Reading an Antibody Interface on Occlusion Protein, One Variant at a Time

The target is Occlusion protein: MKNIIRAIKKLFGKYESGYEYWVYFNEIIIQPEFEKTLPRKIKFSQKMDYYLKHGEFQSPIILNRDFVLVDGYTSYLIAQKCHIDKVSVCFEK
The starting antibody, heavy-chain and light-chain variable regions, each numbered sequentially: VH: QVQLKQSGPGLVQPSQSLSITCTVSGFSLTKADFHWVRQSPGKGLEWLGVIYGNGNILYNTPFTSRLSINKDNSKSQVFFKMNSLQSNDTAIYYCAREIRSPNTLKTYWGQGTLVTVSA VL: DILLTQSPVILSVSPGERVSFSCRASQSVSKFLHWYQQRTNGSPRLLIKYAKTLADGIPSRFSGSGSGTDFTLSINSVESEDIADYYCQQDFAYPETFGAGTKLELK

A model of the two together, with the target as the first chain:
Amino acid sequence: MKNIIRAIKKLFGKYESGYEYWVYFNEIIIQPEFEKTLPRKIKFSQKMDYYLKHGEFQSPIILNRDFVLVDGYTSYLIAQKCHIDKVSVCFEK
Amino acid sequence: QVQLKQSGPGLVQPSQSLSITCTVSGFSLTKADFHWVRQSPGKGLEWLGVIYGNGNILYNTPFTSRLSINKDNSKSQVFFKMNSLQSNDTAIYYCAREIRSPNTLKTYWGQGTLVTVSA
Amino acid sequence: DILLTQSPVILSVSPGERVSFSCRASQSVSKFLHWYQQRTNGSPRLLIKYAKTLADGIPSRFSGSGSGTDFTLSINSVESEDIADYYCQQDFAYPETFGAGTKLELK
């Protein structure tokens, strides 16, 4: 299901920069340069506190058209820790 | 019943590698997160890292260069490998399951694997 | 890292007494504070999740309270089976951290 949804969105969906889109969390692809390391501790706590107070990320998750995360890894980790099913993302130019 | 059975205790020489297998029964690995935690007299309980149901992996910072966590969903096994062990790595190593929904935390723990790093 | 400071180090009580365990966090962890019991030669056992919710199968004599930085685990009438070490743990931030524990013993 998730792979089929990603393929359909790639072929027929228009993902413009400057807009927010809701995607399923498990559609986001993390490349090795991001994975396996913890964020800077102070930055994570501040962004986690912001998320809990406001219900939105302090910094957006930014994807390329293949749904690969290019920025916003701390917000991705907050979503993972909080078990969020659908997340707001932006797409790069 | 959900059970996490860990591979047995190990005597490890300094600078050698440690491998532990956590065999999970009664539950699918894709529906839970699996944490590794160790317990030593010097540092108490210490979180080492996690492999999530979707396969994403995080390590505690001091261990990023020498720790590898993996899993095989079809065999219901979670793997822990740590290189370059020293005497202060002597500890009991645990695998623990956290169910993602509803955030039920680490409700099932393996029996622990005592790892002794000889002088 | 978020430091969790547990006090006292040892609690000595008689059966049937009420006992309380303290955990203080070096910064707010919101409700993301959990309590574990560990009996001799046993694995940690989750008692209280999210500061005050009993985990499945935990007797009602256990309770938790607090939020932010100050948390308390209580047993309203200690039984001999409650002899164990008790740990608090936070998963508000990475890395997850544990307190050093409080040992419960009977007089």
């Amino acid at each position: 299901m998730k792979n089929i949804i990603r393929a359909i969105k790639k072929l027929f969906g228009k993902y413009e920069s400057g807009y927010e889109y809701w995607v399923y969390f498990n559609e986001i692809i993390i490349q090795p340069e991001f994975e396996k390391t913890l964020p800077r501790k102070i930055k994570f706590s501040q962004k986690m506190d912001y998320y809990l107070k406001h219900g939105e990320f302090q910094s957006p998750i930014i994807l390329n058209r293949d749904f690969v995360l290019v920025d916003g890894y701390t917000s991705y980790l907050i979503a993972q820790k909080c078990h969020i099913d659908k997340v707001s993302v932006c797409f790069e130019k | 019943q959900v059970q996490l059975k860990q591979s047995g205790p190990g005597l490890v020489q300094p600078s050698q590698s440690l491998s532990i297998t956590c065999t999970v029964s009664g539950f699918s690995l894709t529906k839970a997160d699996f944490h590794w935690v160790r317990q030593s007299p010097g540092k108490g309980l210490e979180w080492l890292g996690v492999i999530y149901g979707n396969g994403n992996i995080l390590y505690n910072t001091p261990f990023t260069s020498r720790l590898s966590i993996n899993k095989d969903n079809s065999k219901s096994q979670v793997f822990f490998k740590m290189n370059s062990l020293q005497s202060n790595d002597t500890a009991i190593y645990y695998c623990a399951r956290e169910i993602r929904s509803p955030n039920t935390l680490k409700t099932y723990w393996g029996q622990g694997t005592l790892v002794t790093v000889s002088a | 890292d978020i430091l969790l400071t547990q006090s006292p180090v040892i609690l000595s009580v008689s059966p049937g007494e009420r006992v309380s365990f303290s955990c203080r966090a070096s910064q707010s962890v919101s409700k993301f504070l959990h309590w574990y019991q560990q009996r001799t030669n046993g694995s940690p056992r989750l008692l209280i999740k999210y500061a005050k919710t009993l985990a499945d199968g935990i007797p009602s004599r256990f309770s938790g309270s607090g939020s932010g930085t100050d948390f308390t685990l209580s047993i309203n009438s200690v039984e001999s089976e409650d002899i164990a070490d008790y740990y608090c743990q936070q998963d508000f931030a990475y890395p997850e951290t544990f307190g050093a524990g409080t040992k419960l013993e009977l007089k």
Every structure and every verdict on binding below is computed from a modelled interface, and none has been measured.

Problem: What happens when light-chain Gln27→Glu, in CDR-L1, is combined with light-chain Tyr94→Phe, in CDR-L3?

Solution: The calculation ranks this variant level with the baseline, here the starting design, which therefore stays in place. Gln27 hydrogen-bonds to target Ser45; Glu27 instead forms a salt bridge with target Lys41, a natural pairing of opposite charges. Tyr94 packs against target Leu38, Phe44 and Lys81. Phe94 keeps all three and adds Pro39 and Leu77. The likely reading is that the aromatic ring matters more at position 94 than the hydroxyl that tyrosine carries.

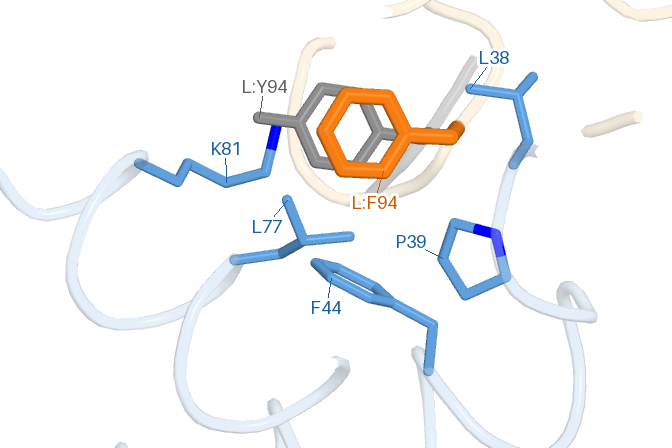
Light-chain Tyr94→Phe, with the old side chain in gray, the new one in orange and target residues Leu38, Pro39, Phe44, Leu77 and Lys81 in blue. Here and below, any dashes link polar atoms that lie close in one sampled model; the text counts only contacts that most of the models share.

Problem: What do heavy-chain Asn56→Pro, in CDR-H2, and light-chain Phe92→Asn, in CDR-L3, do together?

Solution: This pair is predicted to weaken binding greatly, and the baseline is unchanged. In the baseline, Asn56 hydrogen-bonds to target Gln80 and packs against it, while Phe92 rests on target Ser45, Met48 and Leu52. The model cannot place the variant reliably, so its new contacts can't be read. Asparagine is smaller and more polar than phenylalanine, which probably suits Met48 and Leu52 poorly, but the two replacements can't be separated.

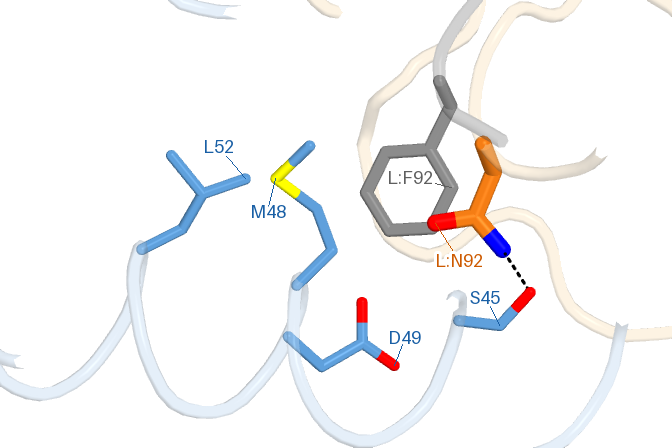
Light-chain Phe92→Asn beside target residues Ser45, Met48, Asp49 and Leu52.

Problem: How does the design respond to heavy-chain Tyr59→His, in CDR-H2, plus light-chain Tyr94→Ala, in CDR-L3?

Solution: It ranks far worse, so neither replacement is carried forward. Before the change, Tyr59 packs against target Lys36, and Tyr94 covers target Leu38, Phe44 and Lys81. Afterwards the predicted placement is too uncertain to interpret. Alanine has no ring with which to cover those residues, a plausible part of the loss given that Phe94, which keeps the ring, was tolerated earlier. The share owed to His59 remains unknown.

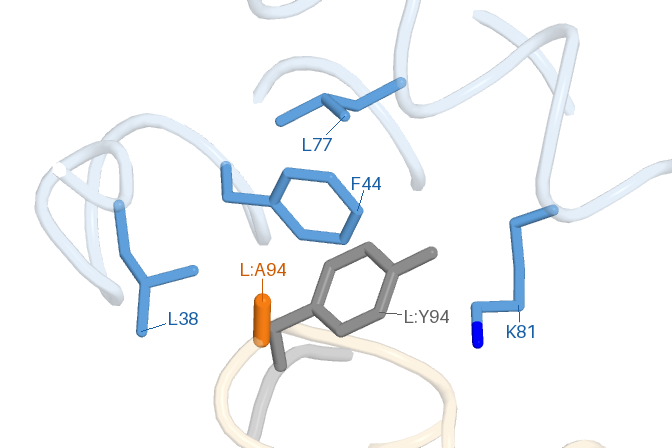
Light-chain Tyr94→Ala beside target residues Leu38, Phe44, Leu77 and Lys81.

Problem: Within CDR-H2, what is the effect of heavy-chain Asn54→His with heavy-chain Ile57→Gln?

Solution: There is essentially no change in predicted binding, and the baseline stands. Asn54 hydrogen-bonds to target Asn26, whereas His54 hydrogen-bonds to target Gln80. Ile57 only grazes target Glu35 and Lys36; Gln57 packs against Lys36. Elsewhere, heavy-chain Thr64 gains packing on target Thr37, while heavy-chain Asn56 loses its hydrogen bond to Gln80. Gains and losses seem to offset each other, with one polar side chain standing in for another at position 54.

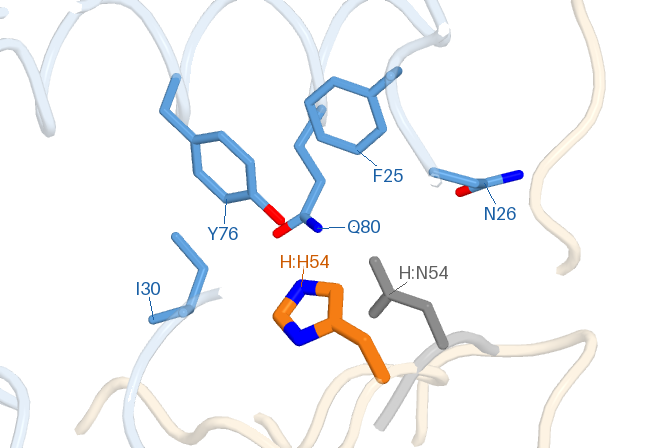
Heavy-chain Asn54→His beside target residues Phe25, Asn26, Ile30, Tyr76 and Gln80.

Problem: Can the interface accommodate heavy-chain Arg100→Gly, in CDR-H3, together with light-chain Phe92→Glu, in CDR-L3?

Solution: The calculation strongly disfavors the pair, and the baseline is kept. Arg100 hydrogen-bonds to target His83 and packs against it, and Phe92 sits on target Ser45, Met48 and Leu52. No trustworthy arrangement emerges for the variant. Glycine has no side chain to reach His83, and glutamate brings a negative charge to a largely nonpolar patch. Either could plausibly hurt, and this test doesn't say which does.

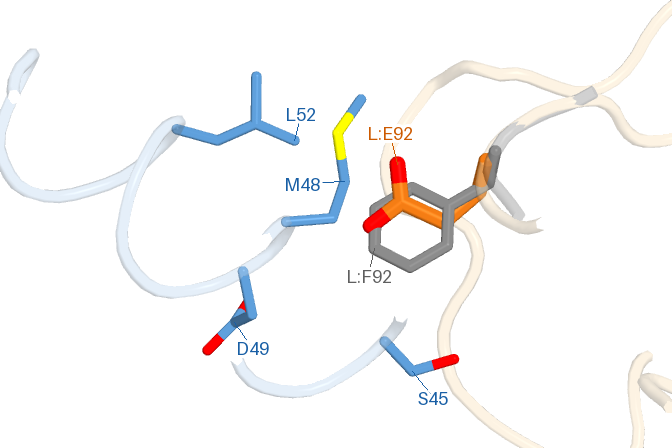
Light-chain Phe92→Glu, laid onto the earlier design's pose, beside target residues Ser45, Met48, Asp49 and Leu52.

Problem: What follows from three heavy-chain replacements, Leu58→Tyr in CDR-H2 plus Glu98→Trp and Arg100→Asn in CDR-H3?

Solution: The modelled interaction gets much weaker, leaving the baseline as it was. Leu58 packs against target Lys36, Leu38 and Leu77; Glu98 lies close to target His83 without a firm contact; Arg100 both packs on and hydrogen-bonds to His83. The variant's pose is too doubtful to show what replaces them. One likely contributor is asparagine at position 100, which is shorter than arginine and lacks its charge, but three simultaneous changes leave the cause open.

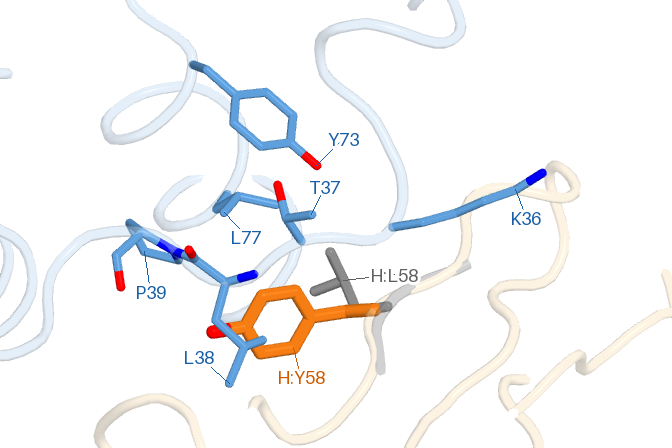
Heavy-chain Leu58→Tyr, laid onto the earlier design's pose, beside target residues Lys36, Thr37, Leu38, Pro39, Tyr73 and Leu77.

Problem: What do three light-chain replacements do together: Lys52→Ser in CDR-L2, with Asp91→Ser and Pro95→Leu in CDR-L3?

Solution: They are predicted to strengthen binding by a large margin. The variant becomes the baseline, so Ser52, Ser91 and Leu95 are carried forward. The direct contacts don't explain this. Position 52 touches nothing steadily before or after. Asp91 gives up a backbone hydrogen bond to target Lys81, which Ser91 only brushes, and Pro95's packing on target Leu38 becomes a light touch on Leu38 and Lys41. The gains lie in the heavy chain: Asn56 packs on target Ile30, Ile57 makes a backbone hydrogen bond to Glu35, and Arg100 packs on Phe25. Light-chain Tyr94 loses its packing on Lys81. A small shift in how the antibody sits may be responsible, but no single replacement can take the credit.

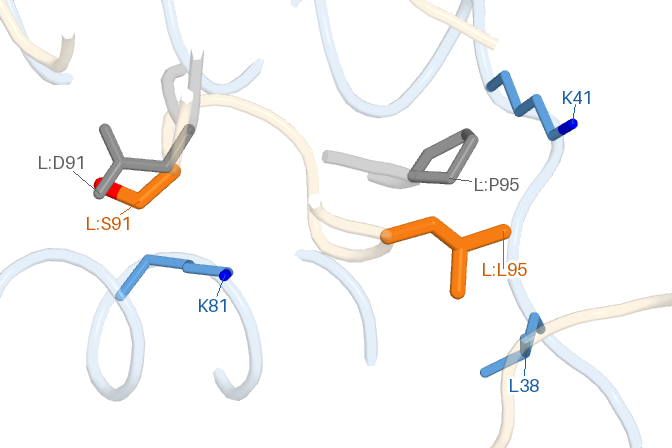
Light-chain Pro95→Leu and Asp91→Ser beside target residues Leu38, Lys41 and Lys81.

Problem: How does the new baseline take heavy-chain Asn56→Arg, in CDR-H2, plus light-chain Phe92→Leu and Ala93→Trp, in CDR-L3?

Solution: It ranks far worse, and the baseline holds. There, Asn56 packs on target Ile30, Phe92 covers Ser45, Met48 and Leu52, and Ala93 makes a backbone hydrogen bond to Lys81. The variant can't be positioned with confidence. Tryptophan is far bulkier than alanine and may not fit in so close a spot, though the other two replacements could matter as much.

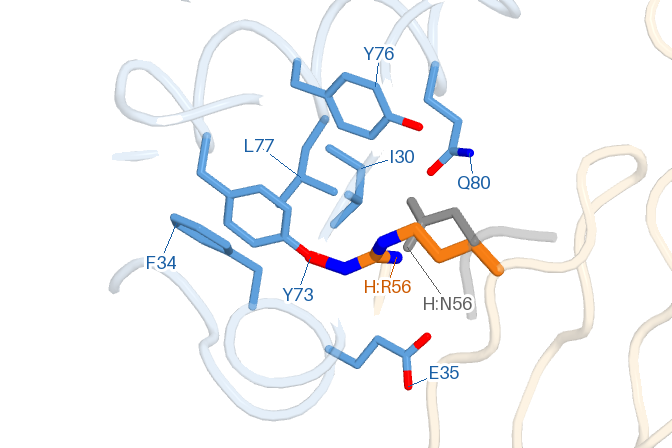
Heavy-chain Asn56→Arg beside target residues Ile30, Phe34, Glu35, Tyr73, Tyr76, Leu77 and Gln80.

Problem: What becomes of binding with heavy-chain Tyr52→Thr, in CDR-H2, heavy-chain Arg100→Ile, in CDR-H3, and light-chain Phe32→Arg, in CDR-L1?

Solution: This combination is predicted to weaken binding severely, and nothing is carried forward. Tyr52 packs on and hydrogen-bonds to target Gln80. Arg100 packs on Phe25 and His83, and its side chain hydrogen-bonds to the backbone of Gln80 and Ile84. Phe32 packs on Met48, Leu52 and Cys82. With the variant's pose unresolved, the clearest suspicion is that a charged arginine is a poor match for the nonpolar surroundings of position 32. The test can't isolate it.

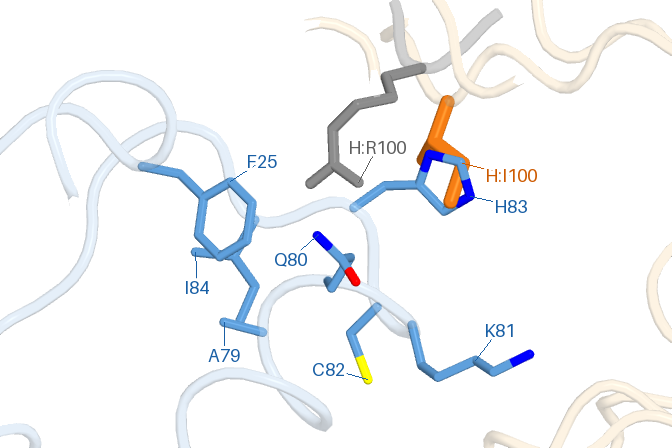
Heavy-chain Arg100→Ile, laid onto the earlier design's pose, beside target residues Phe25, Ala79, Gln80, Lys81, Cys82, His83 and Ile84.

Problem: Does the interface tolerate heavy-chain Gly55→Pro, in CDR-H2, with light-chain Gln27→Arg and Phe32→Leu, both in CDR-L1?

Solution: The calculation disfavors it heavily; the baseline remains. Gly55 loses only a faint touch on target Glu35. Arg27 lacks the hydrogen bond that Gln27 makes to target Ser45, and Leu32 keeps Leu52 but gives up Met48 and Cys82. Further away, heavy-chain Arg100 loses its hydrogen bond to the backbone of Gln80, heavy-chain Asn103 its packing on His83, and light-chain Tyr94 its hydrogen bond to the backbone of Pro39. Ser91 gains a backbone hydrogen bond to Lys81, evidently too little to compensate. Leucine's smaller, ringless side chain probably covers less surface than phenylalanine.

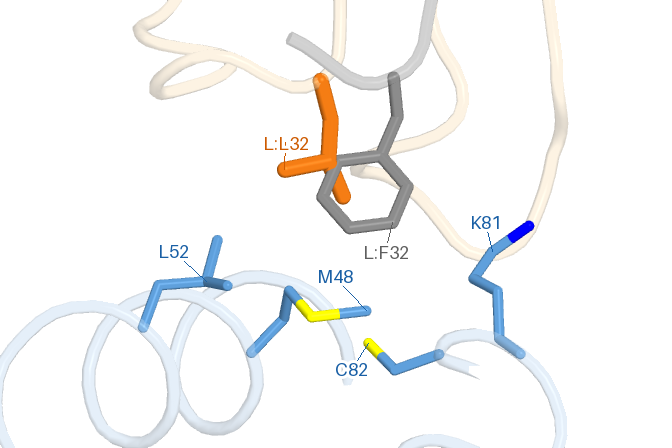
Light-chain Phe32→Leu beside target residues Met48, Leu52, Lys81 and Cys82.

Problem: What is the result of heavy-chain Tyr59→Phe, in CDR-H2, light-chain Gln27→Asn, in CDR-L1, and light-chain Leu95→Ile, in CDR-L3?

Solution: The variant ranks worse, though not drastically so, and the baseline is retained. Phe59 loses a faint touch on target Leu38, and Ile95 keeps only a light one on Lys41. Asn27 no longer reaches Ser45, perhaps because its side chain is shorter than glutamine's. In the heavy chain, Asn54 loses its hydrogen bond to Tyr76, Glu98 its packing on His83, and Arg100 its hydrogen bond to the backbone of Gln80. Ser91 again gains a backbone hydrogen bond to Lys81.

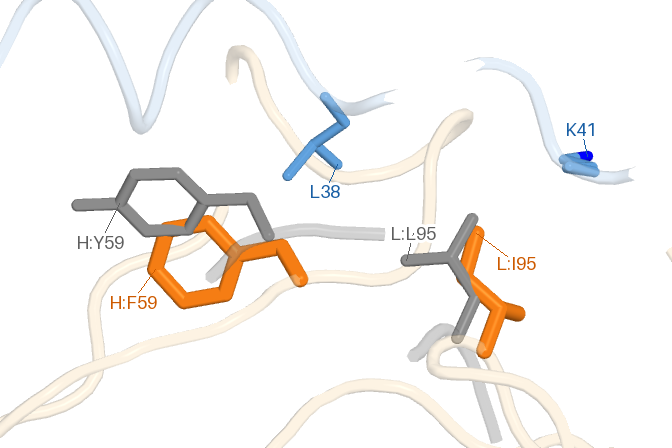
Light-chain Leu95→Ile and heavy-chain Tyr59→Phe beside target residues Leu38 and Lys41.

Problem: Can tyrosine serve at two positions at once, through heavy-chain Arg100→Tyr, in CDR-H3, and light-chain Phe92→Tyr, in CDR-L3?

Solution: The modelled interaction gets far weaker, and the baseline doesn't move. Tyr100 still packs on target His83 but loses Phe25 and the hydrogen bonds to the backbone of Gln80 and Ile84; it is uncharged, unlike arginine. Tyr92 keeps Met48 and Leu52, loses Ser45, and hydrogen-bonds to the backbone of Asp49. Heavy-chain Asn54 switches its hydrogen bond from Tyr76 to Asn26, Asn56 leaves Ile30, and Glu98 loses its hydrogen bond to His83. Ser91 gains one to Lys81 through its backbone. The larger contact losses are on the heavy chain, but the two changes remain entangled.

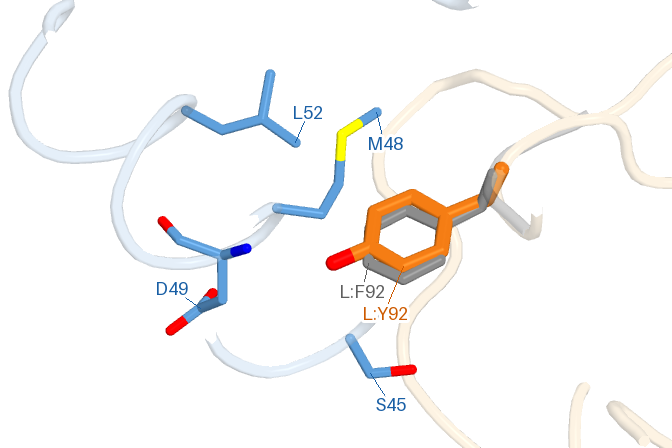
Light-chain Phe92→Tyr beside target residues Ser45, Met48, Asp49 and Leu52.

Problem: What do heavy-chain Asn56→Leu, in CDR-H2, and heavy-chain Asn103→Lys, in CDR-H3, bring?

Solution: They are predicted to weaken binding, so the baseline is kept. Asn56 packs on target Ile30; Leu56 packs on Glu35 instead, and a nonpolar side chain against a charged one is probably a poor exchange. Lys103 loses the packing that Asn103 has on His83. Glu98 also leaves His83, and Arg100 gives up Phe25 and its hydrogen bond to the backbone of Ile84. Ser91's backbone hydrogen bond to Lys81 doesn't make up the difference.

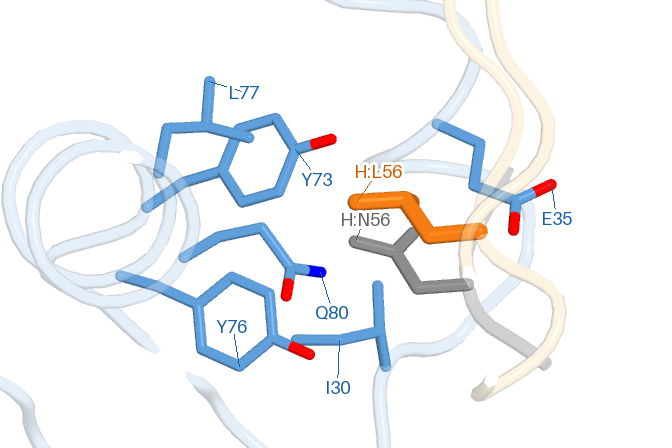
Heavy-chain Asn56→Leu beside target residues Ile30, Glu35, Tyr73, Tyr76, Leu77 and Gln80.

Problem: What changes with heavy-chain Tyr52→Trp, in CDR-H2, plus light-chain Lys31→Asn, in CDR-L1?

Solution: The calculation favors this variant plainly, and it becomes the baseline, carrying Trp52 and Asn31 forward. Tyr52 packs on target Gln80 and hydrogen-bonds to it. Trp52 gives up that hydrogen bond but packs on Tyr76 and Leu77 as well as Gln80, as its larger aromatic surface might allow. Heavy-chain Asp33 gains a hydrogen bond to Gln80, while Glu98 loses packing on His83. Position 31 has no steady contact either way, so the contacts point to Trp52 without proving its role.

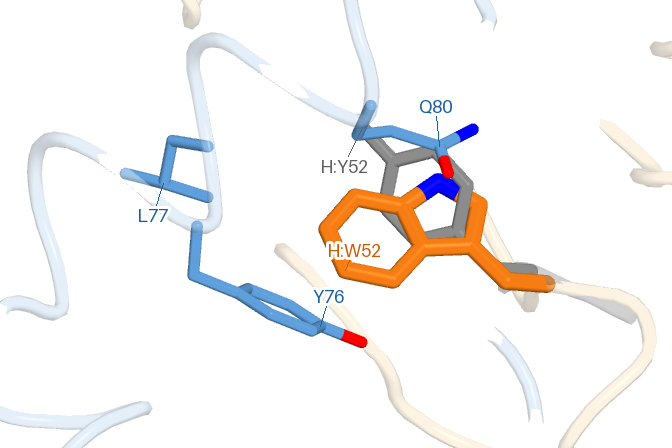
Heavy-chain Tyr52→Trp beside target residues Tyr76, Leu77 and Gln80.

Problem: On this updated baseline, how do heavy-chain Asn56→Leu, in CDR-H2, and heavy-chain Asn103→Lys and Thr104→Asn, in CDR-H3, fare together?

Solution: They rank far worse, and the baseline stays. Leu56 keeps target Ile30 and adds Glu35, but loses the hydrogen bond to Tyr76, which its nonpolar side chain cannot make. Lys103 loses both the packing and the hydrogen bond that Asn103 has with His83; Asn104 merely grazes that residue. Heavy-chain Leu58 also leaves Leu38, and light-chain Tyr94 leaves Leu77, against one backbone hydrogen bond gained from Ser91 to Lys81.

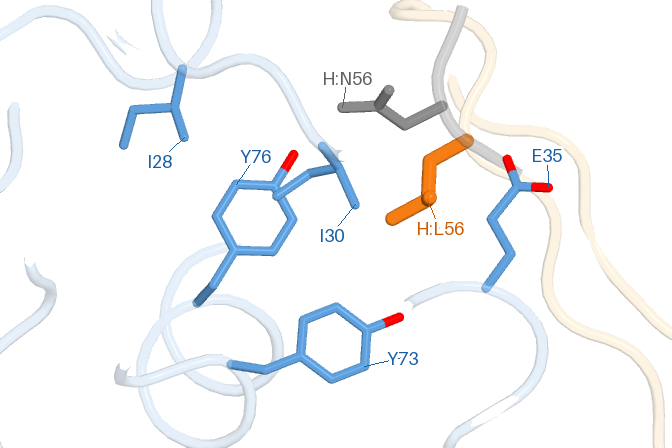
Heavy-chain Asn56→Leu beside target residues Ile28, Ile30, Glu35, Tyr73 and Tyr76.

The best design overall is therefore the one with heavy-chain Tyr52→Trp and light-chain Lys31→Asn + Lys52→Ser + Asp91→Ser + Pro95→Leu, predicted to bind far better than the start: VH: QVQLKQSGPGLVQPSQSLSITCTVSGFSLTKADFHWVRQSPGKGLEWLGVIWGNGNILYNTPFTSRLSINKDNSKSQVFFKMNSLQSNDTAIYYCAREIRSPNTLKTYWGQGTLVTVSA VL: DILLTQSPVILSVSPGERVSFSCRASQSVSNFLHWYQQRTNGSPRLLIKYASTLADGIPSRFSGSGSGTDFTLSINSVESEDIADYYCQQSFAYLETFGAGTKLELK

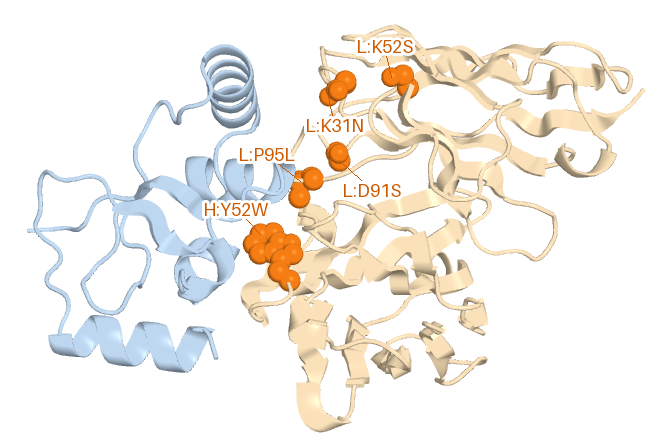
The whole final complex, with the target in pale blue, the binder in pale orange and the side chains that differ from the start as orange spheres.

What does this target want from a binder? On the light chain, the predictions favor aromatic side chains over its nonpolar patches. Phe92 covers Ser45, Met48 and Leu52, and every replacement tried there came with a large predicted loss. Phe32 covers Met48, Leu52 and Cys82, and neither arginine nor leucine did well in its place. Position 94 wants a ring: phenylalanine matched tyrosine, while alanine appeared in a much weaker variant. At position 27, glutamine or glutamate looks suitable near Ser45 and Lys41; arginine and asparagine appeared only in losing variants.

On the heavy chain, Arg100 looks valuable for reaching Phe25, Gln80, His83 and Ile84, since glycine, asparagine, isoleucine and tyrosine all coincided with large losses. Position 52 favors a broad aromatic side chain against Tyr76, Leu77 and Gln80. Small polar asparagines suit position 56, near Ile30 and Tyr76, and position 103, near His83. Position 54 accepts asparagine or histidine.

The predictions advise against putting charge into the nonpolar patches, trimming the aromatic side chains, or replacing Arg100. Because replacements always came in groups, these are patterns rather than proofs, and the large gain from the three light-chain changes still lacks a clear explanation in the contacts.